Side-chain recognition in a minibinder for a Sel1 repeat protein

The target is a bacterial Sel1 repeat family protein.

Target sequence: MVSQNTNRSISRAQYNLGAMYYNGQGVPQNFIKTHMWYKLAAAQGYKSAVKSRDLVAAKMAPQQMAEAQRLASEWKPNKR

Starting binder sequence: MSSSDEEVIRRLRRQAKNAKDALSEVLEEQGQDELARLMDRAFEEGAGSTKDARELRRVLTRFIKFLEAVVESEAED

In silico complex, binder last:
């Protein structure tokens, strides 16, 4: 039986990656990647990521939002 | 070393530990307990007592990049 916690560590990790890019922790600050990682975490059911995604979106210029959306659409976890 | 330098070192070590903990948690949930224990050892040996902020930043970055790779590998399948 697969534990419900198996996917929670992934969504929590995606949220943590977003926060690291948001704060520039060990990587250069990057709101585009922040938004992408928070969006992925939210899609996995990590509820805190929804508000954090919207919060960072409010800090982004329209061009940054378009790039974040383009990167998310090009990110292919199940291409083949 | 000044007290503000000590604060920077303490902050970087905490950040590196948090990144390592997140990585170990994913590895353990994937059944890779030996690799998770290796990450714990790598943290203690590389970041546990060092007073070199540059080295701490390198350790932090390596754990973040490894976490990113593991999360992307899971999602690629």
């Amino acid at each position: 039986m697969v534990s419900q916690n198996t996917n929670r560590s992934i969504s929590r990790a995606q949220y943590n990656l977003g926060a690291m890019y948001y704060n520039g922790q060990g990587v250069p600050q990057n709101f585009i990647k922040t938004h992408m990682w928070y969006k992925l975490a939210a899609a996995q059911g990590y509820k805190s990521a929804v508000k954090s995604r919207d919060l960072v979106a409010a800090k982004m210029a329209p061009q940054q939002m378009a790039e974040a959306q383009r990167l998310a659409s090009e990110w292919k976890p199940n291409k083949r | 070393m000044s007290s503000s330098d000590e604060e920077v070192i303490r902050r970087l070590r905490r950040q590196a530990k948090n990144a390592k903990d997140a990585l170990s948690e994913v590895l353990e949930e994937q059944g890779q307990d030996e690799l998770a224990r290796l990450m714990d050892r790598a943290f203690e040996e590389g970041a546990g007592s060092t007073k070199d902020a540059r080295e701490l930043r390198r350790v932090l970055t390596r754990f973040i990049k490894f976490l990113e790779a593991v999360v992307e590998s899971e999602a690629e399948d």

Every structure described here, and every gain, loss or neutral effect, is a computational estimate and has not been measured.

Trial 1. Once Glu25 to Pro is introduced in the binder's first helix, the predicted interaction weakens sharply. The glutamate lies against target Ser9 and forms a salt bridge with target Arg12, whereas the variant cannot be placed reliably on the target. Proline lacks the amide hydrogen that a helix needs, so a disrupted backbone may matter more than the lost charge. The starting design remains the parent sequence.

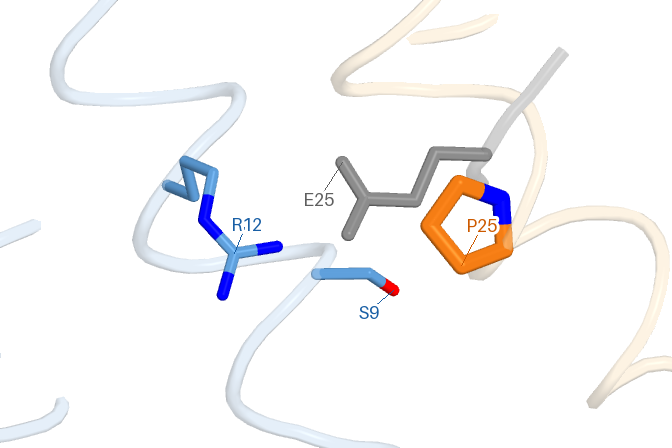
Glu25 to Pro, laid onto the parent's pose, with the old side chain gray, the new one orange, and target Ser9 and Arg12 blue. Only one of the repeated predictions is pictured each time, with dashes for its possible hydrogen bonds; a bond that most other predictions lack is treated as absent in the text.

Trial 2. With Ala22 to Leu, also in the first helix, the binder is predicted to hold the target more firmly. Alanine only grazes target Asn16, while leucine rests against both that residue and target Arg12. The longer side chain probably fills space beside the carbon-rich stems of these polar residues. Binder Glu76 also comes to meet target Asn78. The mutation is kept.

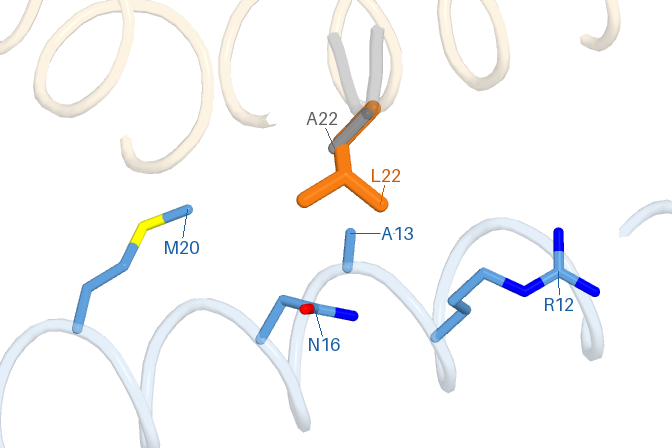
Ala22 to Leu, with target Arg12, Ala13, Asn16 and Met20.

Trial 3. With the parent sequence as the baseline, Gln15 to Lys in the first helix and Leu67 to Val in the third greatly lower the computed affinity. In the parent, Gln15 contacts target Gln25, and Leu67 covers target Ala13 and Leu17. The variant has no dependable binding arrangement. The added charge, the shorter hydrophobic side chain or both could be responsible, and neither mutation is retained.

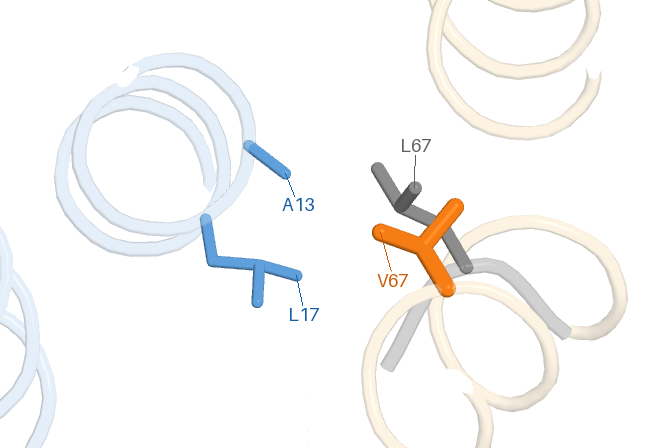
Leu67 to Val, with target Ala13 and Leu17.

Trial 4. Once Ile64 to Val is made in the third helix, the modelled interaction is strengthened. Isoleucine touches target Met20, Gly26 and Val27. Valine keeps only the methionine contact, but binder Thr61 now settles against target Gly26. Removing one carbon may let this stretch of helix sit more comfortably against the target's loop. Val64 joins the parent sequence.

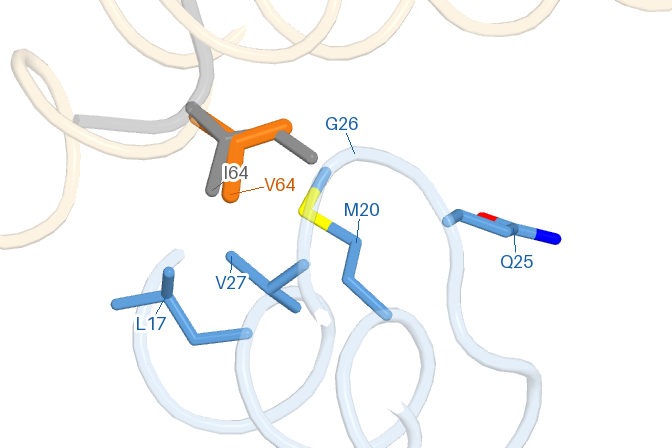
Ile64 to Val, with target Met20, Gly26 and Val27.

Trial 5. Leu60 to Lys, in the third helix, is predicted to bind far more loosely than the parent sequence. Leucine lies across target Gln25 and Gly26, while lysine meets only Gly26. Binder Leu22, Val26 and Thr61 also lose their packing against target Arg12, Ile10 and Gly26, respectively. A charged group may be costly to shield from water here, unsettling both contacting helices. Leu60 stays.

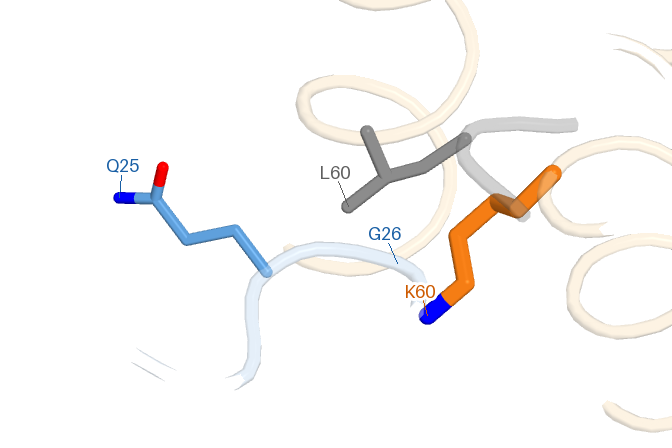
Leu60 to Lys, with target Gln25 and Gly26.

Trial 6. Once Ser73 to Glu and Glu74 to Tyr are introduced near the end of the third helix, the computed interaction strengthens. Position 73 has no lasting target contact before or after, and tyrosine only brushes target Ile10, against which Glu74 rests in the parent. These local contacts do not explain the gain. Elsewhere, binder Glu29 acquires a hydrogen bond to the backbone of target Ser9, and binder Leu67 reaches target Met20. Both mutations are carried forward, though neither can be credited alone.

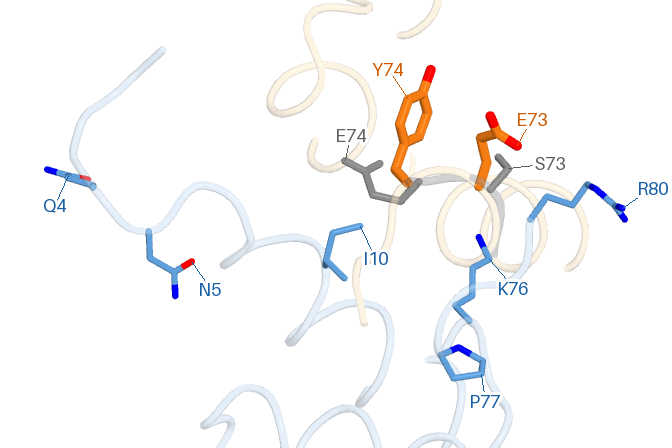
Ser73 to Glu and Glu74 to Tyr, with target Ile10, Lys76, Pro77 and Arg80.

Trial 7. With Leu60 to Gln, the binder is expected to hold the target about as firmly as before. Glutamine preserves the contacts with target Gln25 and Gly26 and adds a hydrogen bond to the latter's backbone. Farther away, new hydrogen bonds to target Arg8 and Gln44 accompany the loss of binder Glu68's polar links to target Lys33 and Trp37. Set beside lysine, this suggests that the site accepts polarity more readily than positive charge. The parent sequence is unchanged.

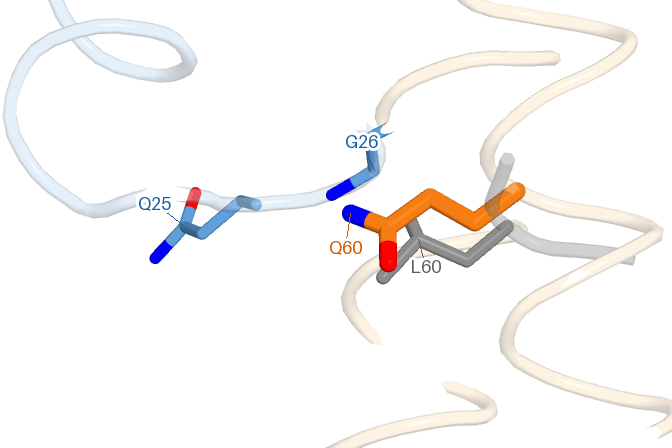
Leu60 to Gln, with target Gln25 and Gly26.

Trial 8. Relative to the parent sequence, Glu29 to Trp in the first helix lowers the predicted affinity. Glutamate runs along target Thr6, Asn7 and Ser9 and hydrogen-bonds to the Ser9 backbone. Tryptophan contacts target Asn5 and Ser9, with a hydrogen bond to the serine. Although binder Tyr74 gains contact with target Ile10, binder Val26 and Leu67 part from target Ser9 and Met20, respectively. The bulky ring may disturb the neighbouring fit, and the mutation is dropped.

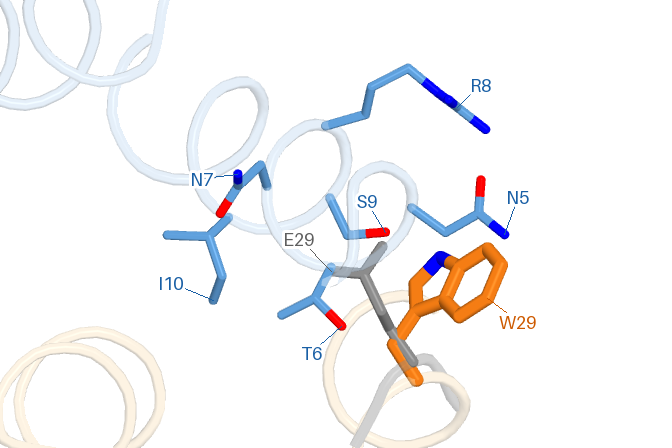
Glu29 to Trp, with target Asn5 through Ile10.

Trial 9. Once Asn18 to Gln is made in the first helix, the modelled interaction stays at about the parent's strength. Asparagine scarcely reaches target Asn16 and Met20, whereas the longer glutamine hydrogen-bonds to Asn16. Binder Glu72 gains a backbone hydrogen bond with target Asn78, while binder Leu60 loses contact with target Gln25. The new bonds may do little more than replace bonds to water. Asn18 is retained.

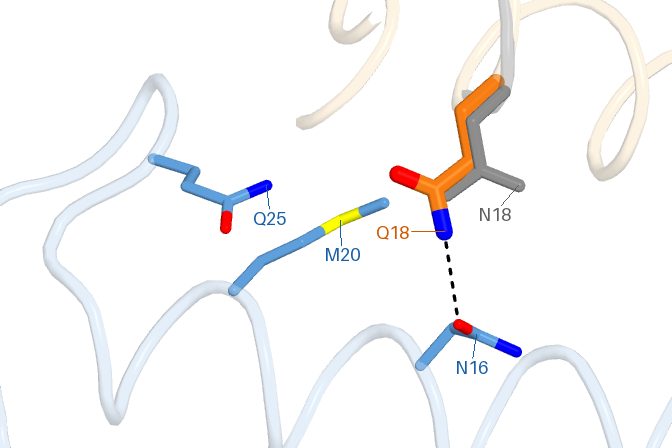
Asn18 to Gln, with target Asn16, Met20 and Gln25.

Trial 10. Glu25 to Gln gives a binder whose predicted affinity is much like that of the parent sequence. The salt bridge to target Arg12 disappears, leaving only glancing contact with that arginine and target Ser9. The ion pair therefore seems to contribute little, which supports a backbone explanation for the proline result. The mutation is not adopted.

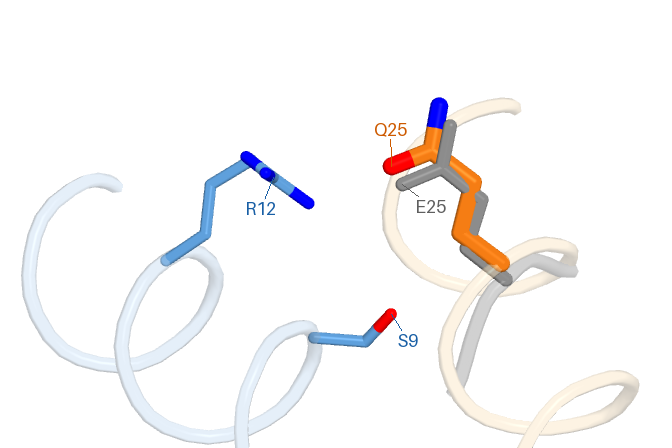
Glu25 to Gln, with target Ser9 and Arg12.

Trial 11. Once Val26 to Ile in the first helix and Glu72 to Arg in the third are introduced, the predicted interaction strengthens. Isoleucine covers target Ser9 and Ile10, as valine does. Glu72 lies against target Trp37 and Trp75, whereas arginine leaves Trp37 and extends along target Trp75, Pro77 and Asn78. It hydrogen-bonds to the backbone of target Lys76, and its own backbone pairs with that of Asn78. A long hydrogen-bond donor plausibly suits this loop, although isoleucine's extra bulk may also help. Both mutations enter the parent sequence.

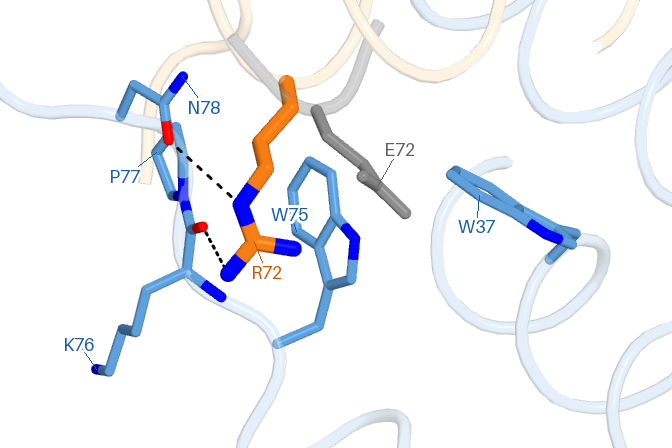
Glu72 to Arg, with target Trp37 and Trp75 through Asn78.

Trial 12. With Leu22 to Val, the modelled binder holds the target about as firmly as the parent does. Valine exchanges leucine's contacts with target Arg12 and Asn16 for contact with target Ala13. Given the earlier gain over alanine, this position seems to favor a branched hydrophobic side chain without demanding one exact shape. Leu22 remains.

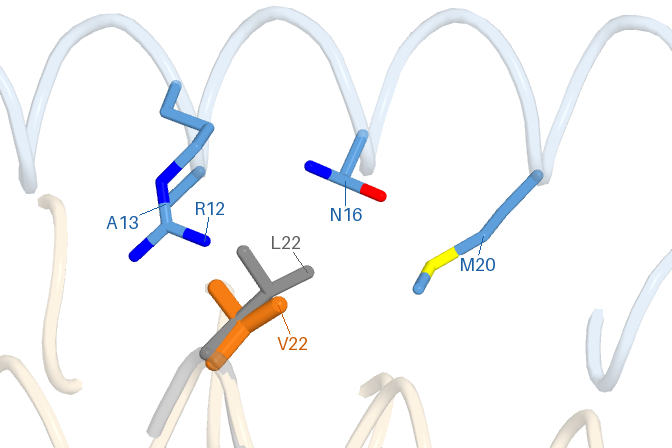
Leu22 to Val, with target Arg12, Ala13, Asn16 and Met20.

Trial 13. Against the parent sequence, Ile26 to Ser together with Thr61 to Ser lowers the computed affinity severely. Ser26 keeps contact with target Ile10 but loses target Ser9. In the third helix, Thr61 both rests on target Gly26 and hydrogen-bonds to its backbone, while Ser61 merely skims that loop. The binder shifts, and its Gln15 and Leu22 change partners. Trimming two separate supports probably loosens its seating, but their shares cannot be distinguished. Both mutations are discarded.

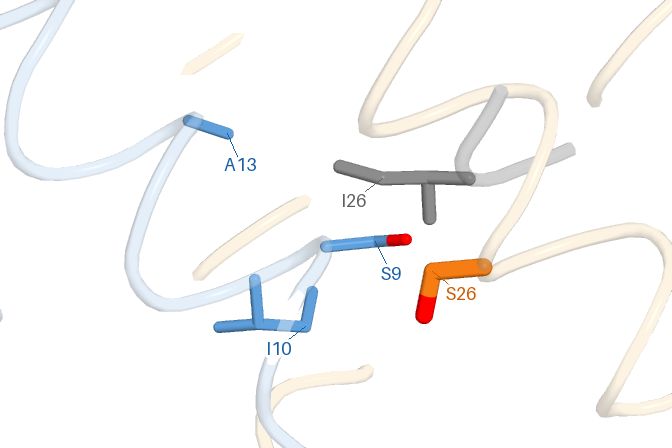
Ile26 to Ser, with target Ser9, Ile10 and Ala13.

Trial 14. Once Leu67 to Gly is made, the predicted interaction is undermined. Leucine covers target Ala13 and Leu17, while glycine hardly reaches Leu17, and neighbouring binder Glu68 no longer lies against target Tyr21. New contact between binder Val64 and target Val27 does not appear to compensate. Glycine probably leaves a hydrophobic patch poorly covered and may also make the helix less stable. Leu67 is kept.

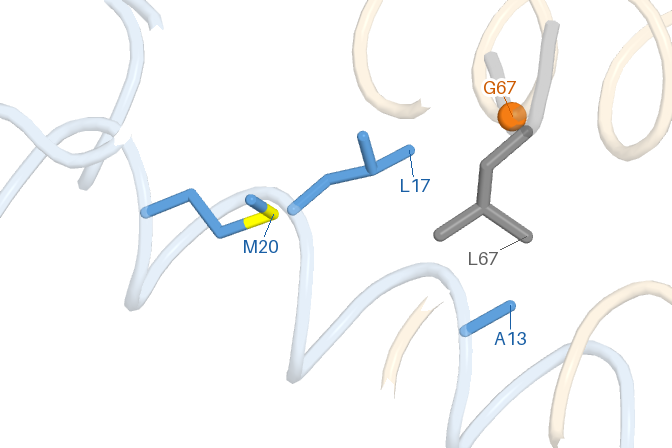
Leu67 to Gly, with target Ala13, Leu17 and Met20.

Trial 15. Glu29 to Lys is practically indistinguishable from the parent sequence in predicted binding. Glutamate hydrogen-bonds to target Ser9 in the current parent, and lysine makes only marginal contact there. Since the charge is reversed and the bond lost without a clear penalty, neither seems essential. Glu29 stays in place.

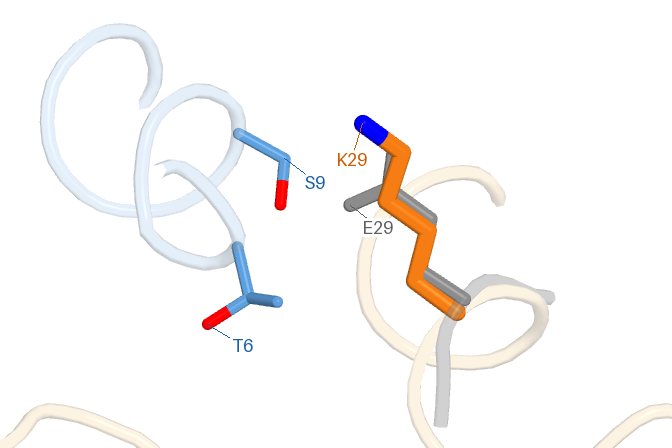
Glu29 to Lys, with target Thr6 and Ser9.

Trial 16. Once Leu60 to Met and Ala75 to Glu are introduced, the modelled interaction weakens greatly. Methionine preserves leucine's contacts with target Gln25 and Gly26. Ala75, in the loop after the binder's third helix, sits against target Trp75, but glutamate loses this contact and only grazes target Pro77 and Lys79. Binder Val71 also leaves that tryptophan, and binder Arg72 loses its links to target Lys76 and Pro77. This pattern suggests that a larger, charged residue fits poorly beside the ring, although the methionine cannot be cleared of blame. Neither mutation is kept.

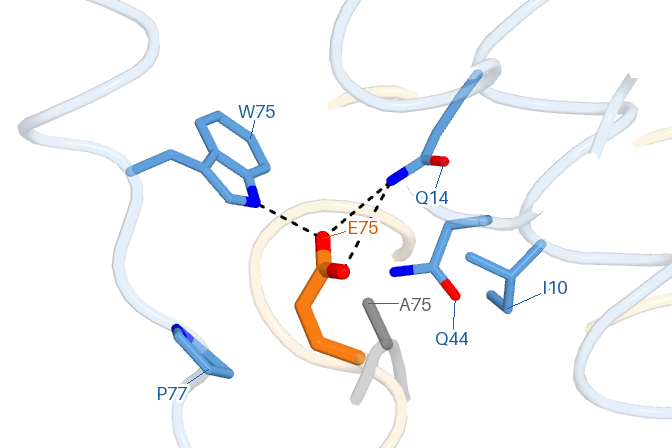
Ala75 to Glu, with target Gln14, Gln44, Trp75 and Pro77.

Trial 17. With Gln30 to Arg in the first helix and Arg72 to Leu in the third, the binder is predicted to hold the target less firmly. Arg30 touches target Thr6 but lacks glutamine's hydrogen bond to it. Leu72 lies against target Trp37 and Trp75, giving up arginine's hydrogen bonds and packing along target Lys76 to Asn78. Binder Lys65 also comes close to the like-charged target Lys33. Lost polar contacts at either mutated site could explain the decline. The parent sequence stands.

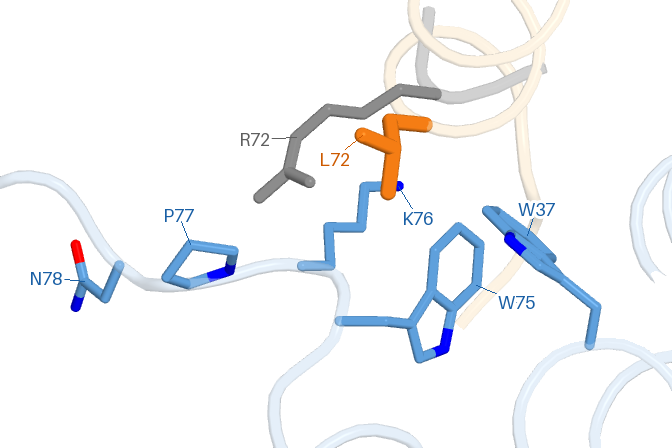
Arg72 to Leu, with target Trp37 and Trp75 through Asn78.

Trial 18. With the parent sequence as the reference, Glu29 to Leu keeps the computed affinity near baseline. Leucine trades the hydrogen bond to target Ser9 for contact with target Asn5, and binder Glu25 now bonds to that serine. Position 29 appears to accept acidic, basic or aliphatic side chains, with only the bulky tryptophan penalized, albeit in an earlier parent. The mutation is not carried forward.

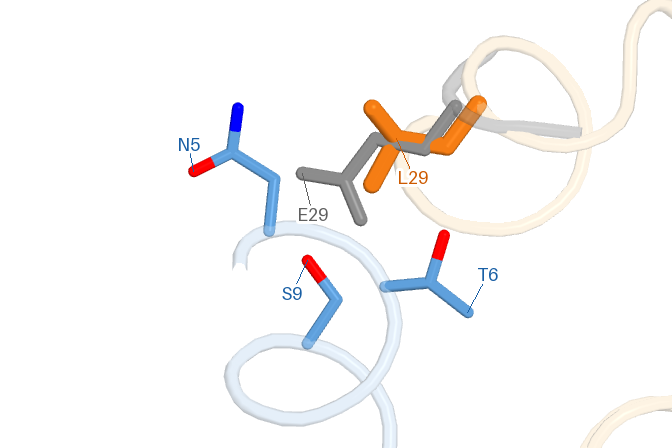
Glu29 to Leu, with target Asn5, Thr6 and Ser9.

The best design is the one reached in trial 11. It combines Ala22 to Leu, Val26 to Ile, Ile64 to Val, Glu72 to Arg, Ser73 to Glu and Glu74 to Tyr. It is predicted to bind far better than the starting design, and its interface is modelled with confidence.

Final binder sequence: MSSSDEEVIRRLRRQAKNAKDLLSEILEEQGQDELARLMDRAFEEGAGSTKDARELRRVLTRFVKFLEAVVREYAED

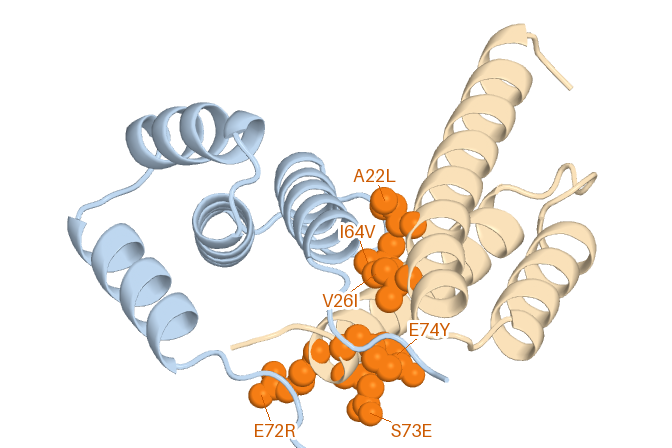
The final complex, with the target pale blue, the binder pale orange and the side chains that differ from the start as orange spheres.

Against this target, the predictions favor two intact helices presenting hydrophobic side chains of well-matched size. On the binder, that means leucine or valine at 22, isoleucine at 26 against target Ser9 and Ile10, valine rather than isoleucine at 64 against target Met20, and leucine at 67 over target Ala13 and Leu17. Binder Glu68 and Val71 continue this surface toward target Trp37, though neither is varied in these trials.

At the target's Gly26 loop, the models favor leucine or glutamine at binder position 60 and threonine at 61. Around target Trp75 and the residues that follow it, they favor a small residue at binder position 75 and an arginine at 72 that can reach the backbone. The preferences at 26, 61, 72 and 75 rest on paired mutations and are correspondingly less certain.

Binder positions 18, 25 and 29 allow more freedom, and adding or removing a polar contact there makes little predicted difference. The predictions argue against proline at 25, tryptophan at 29, lysine at 60 and glycine at 67. More tentatively, they disfavor serines at 26 and 61, leucine at 72 and glutamate at 75.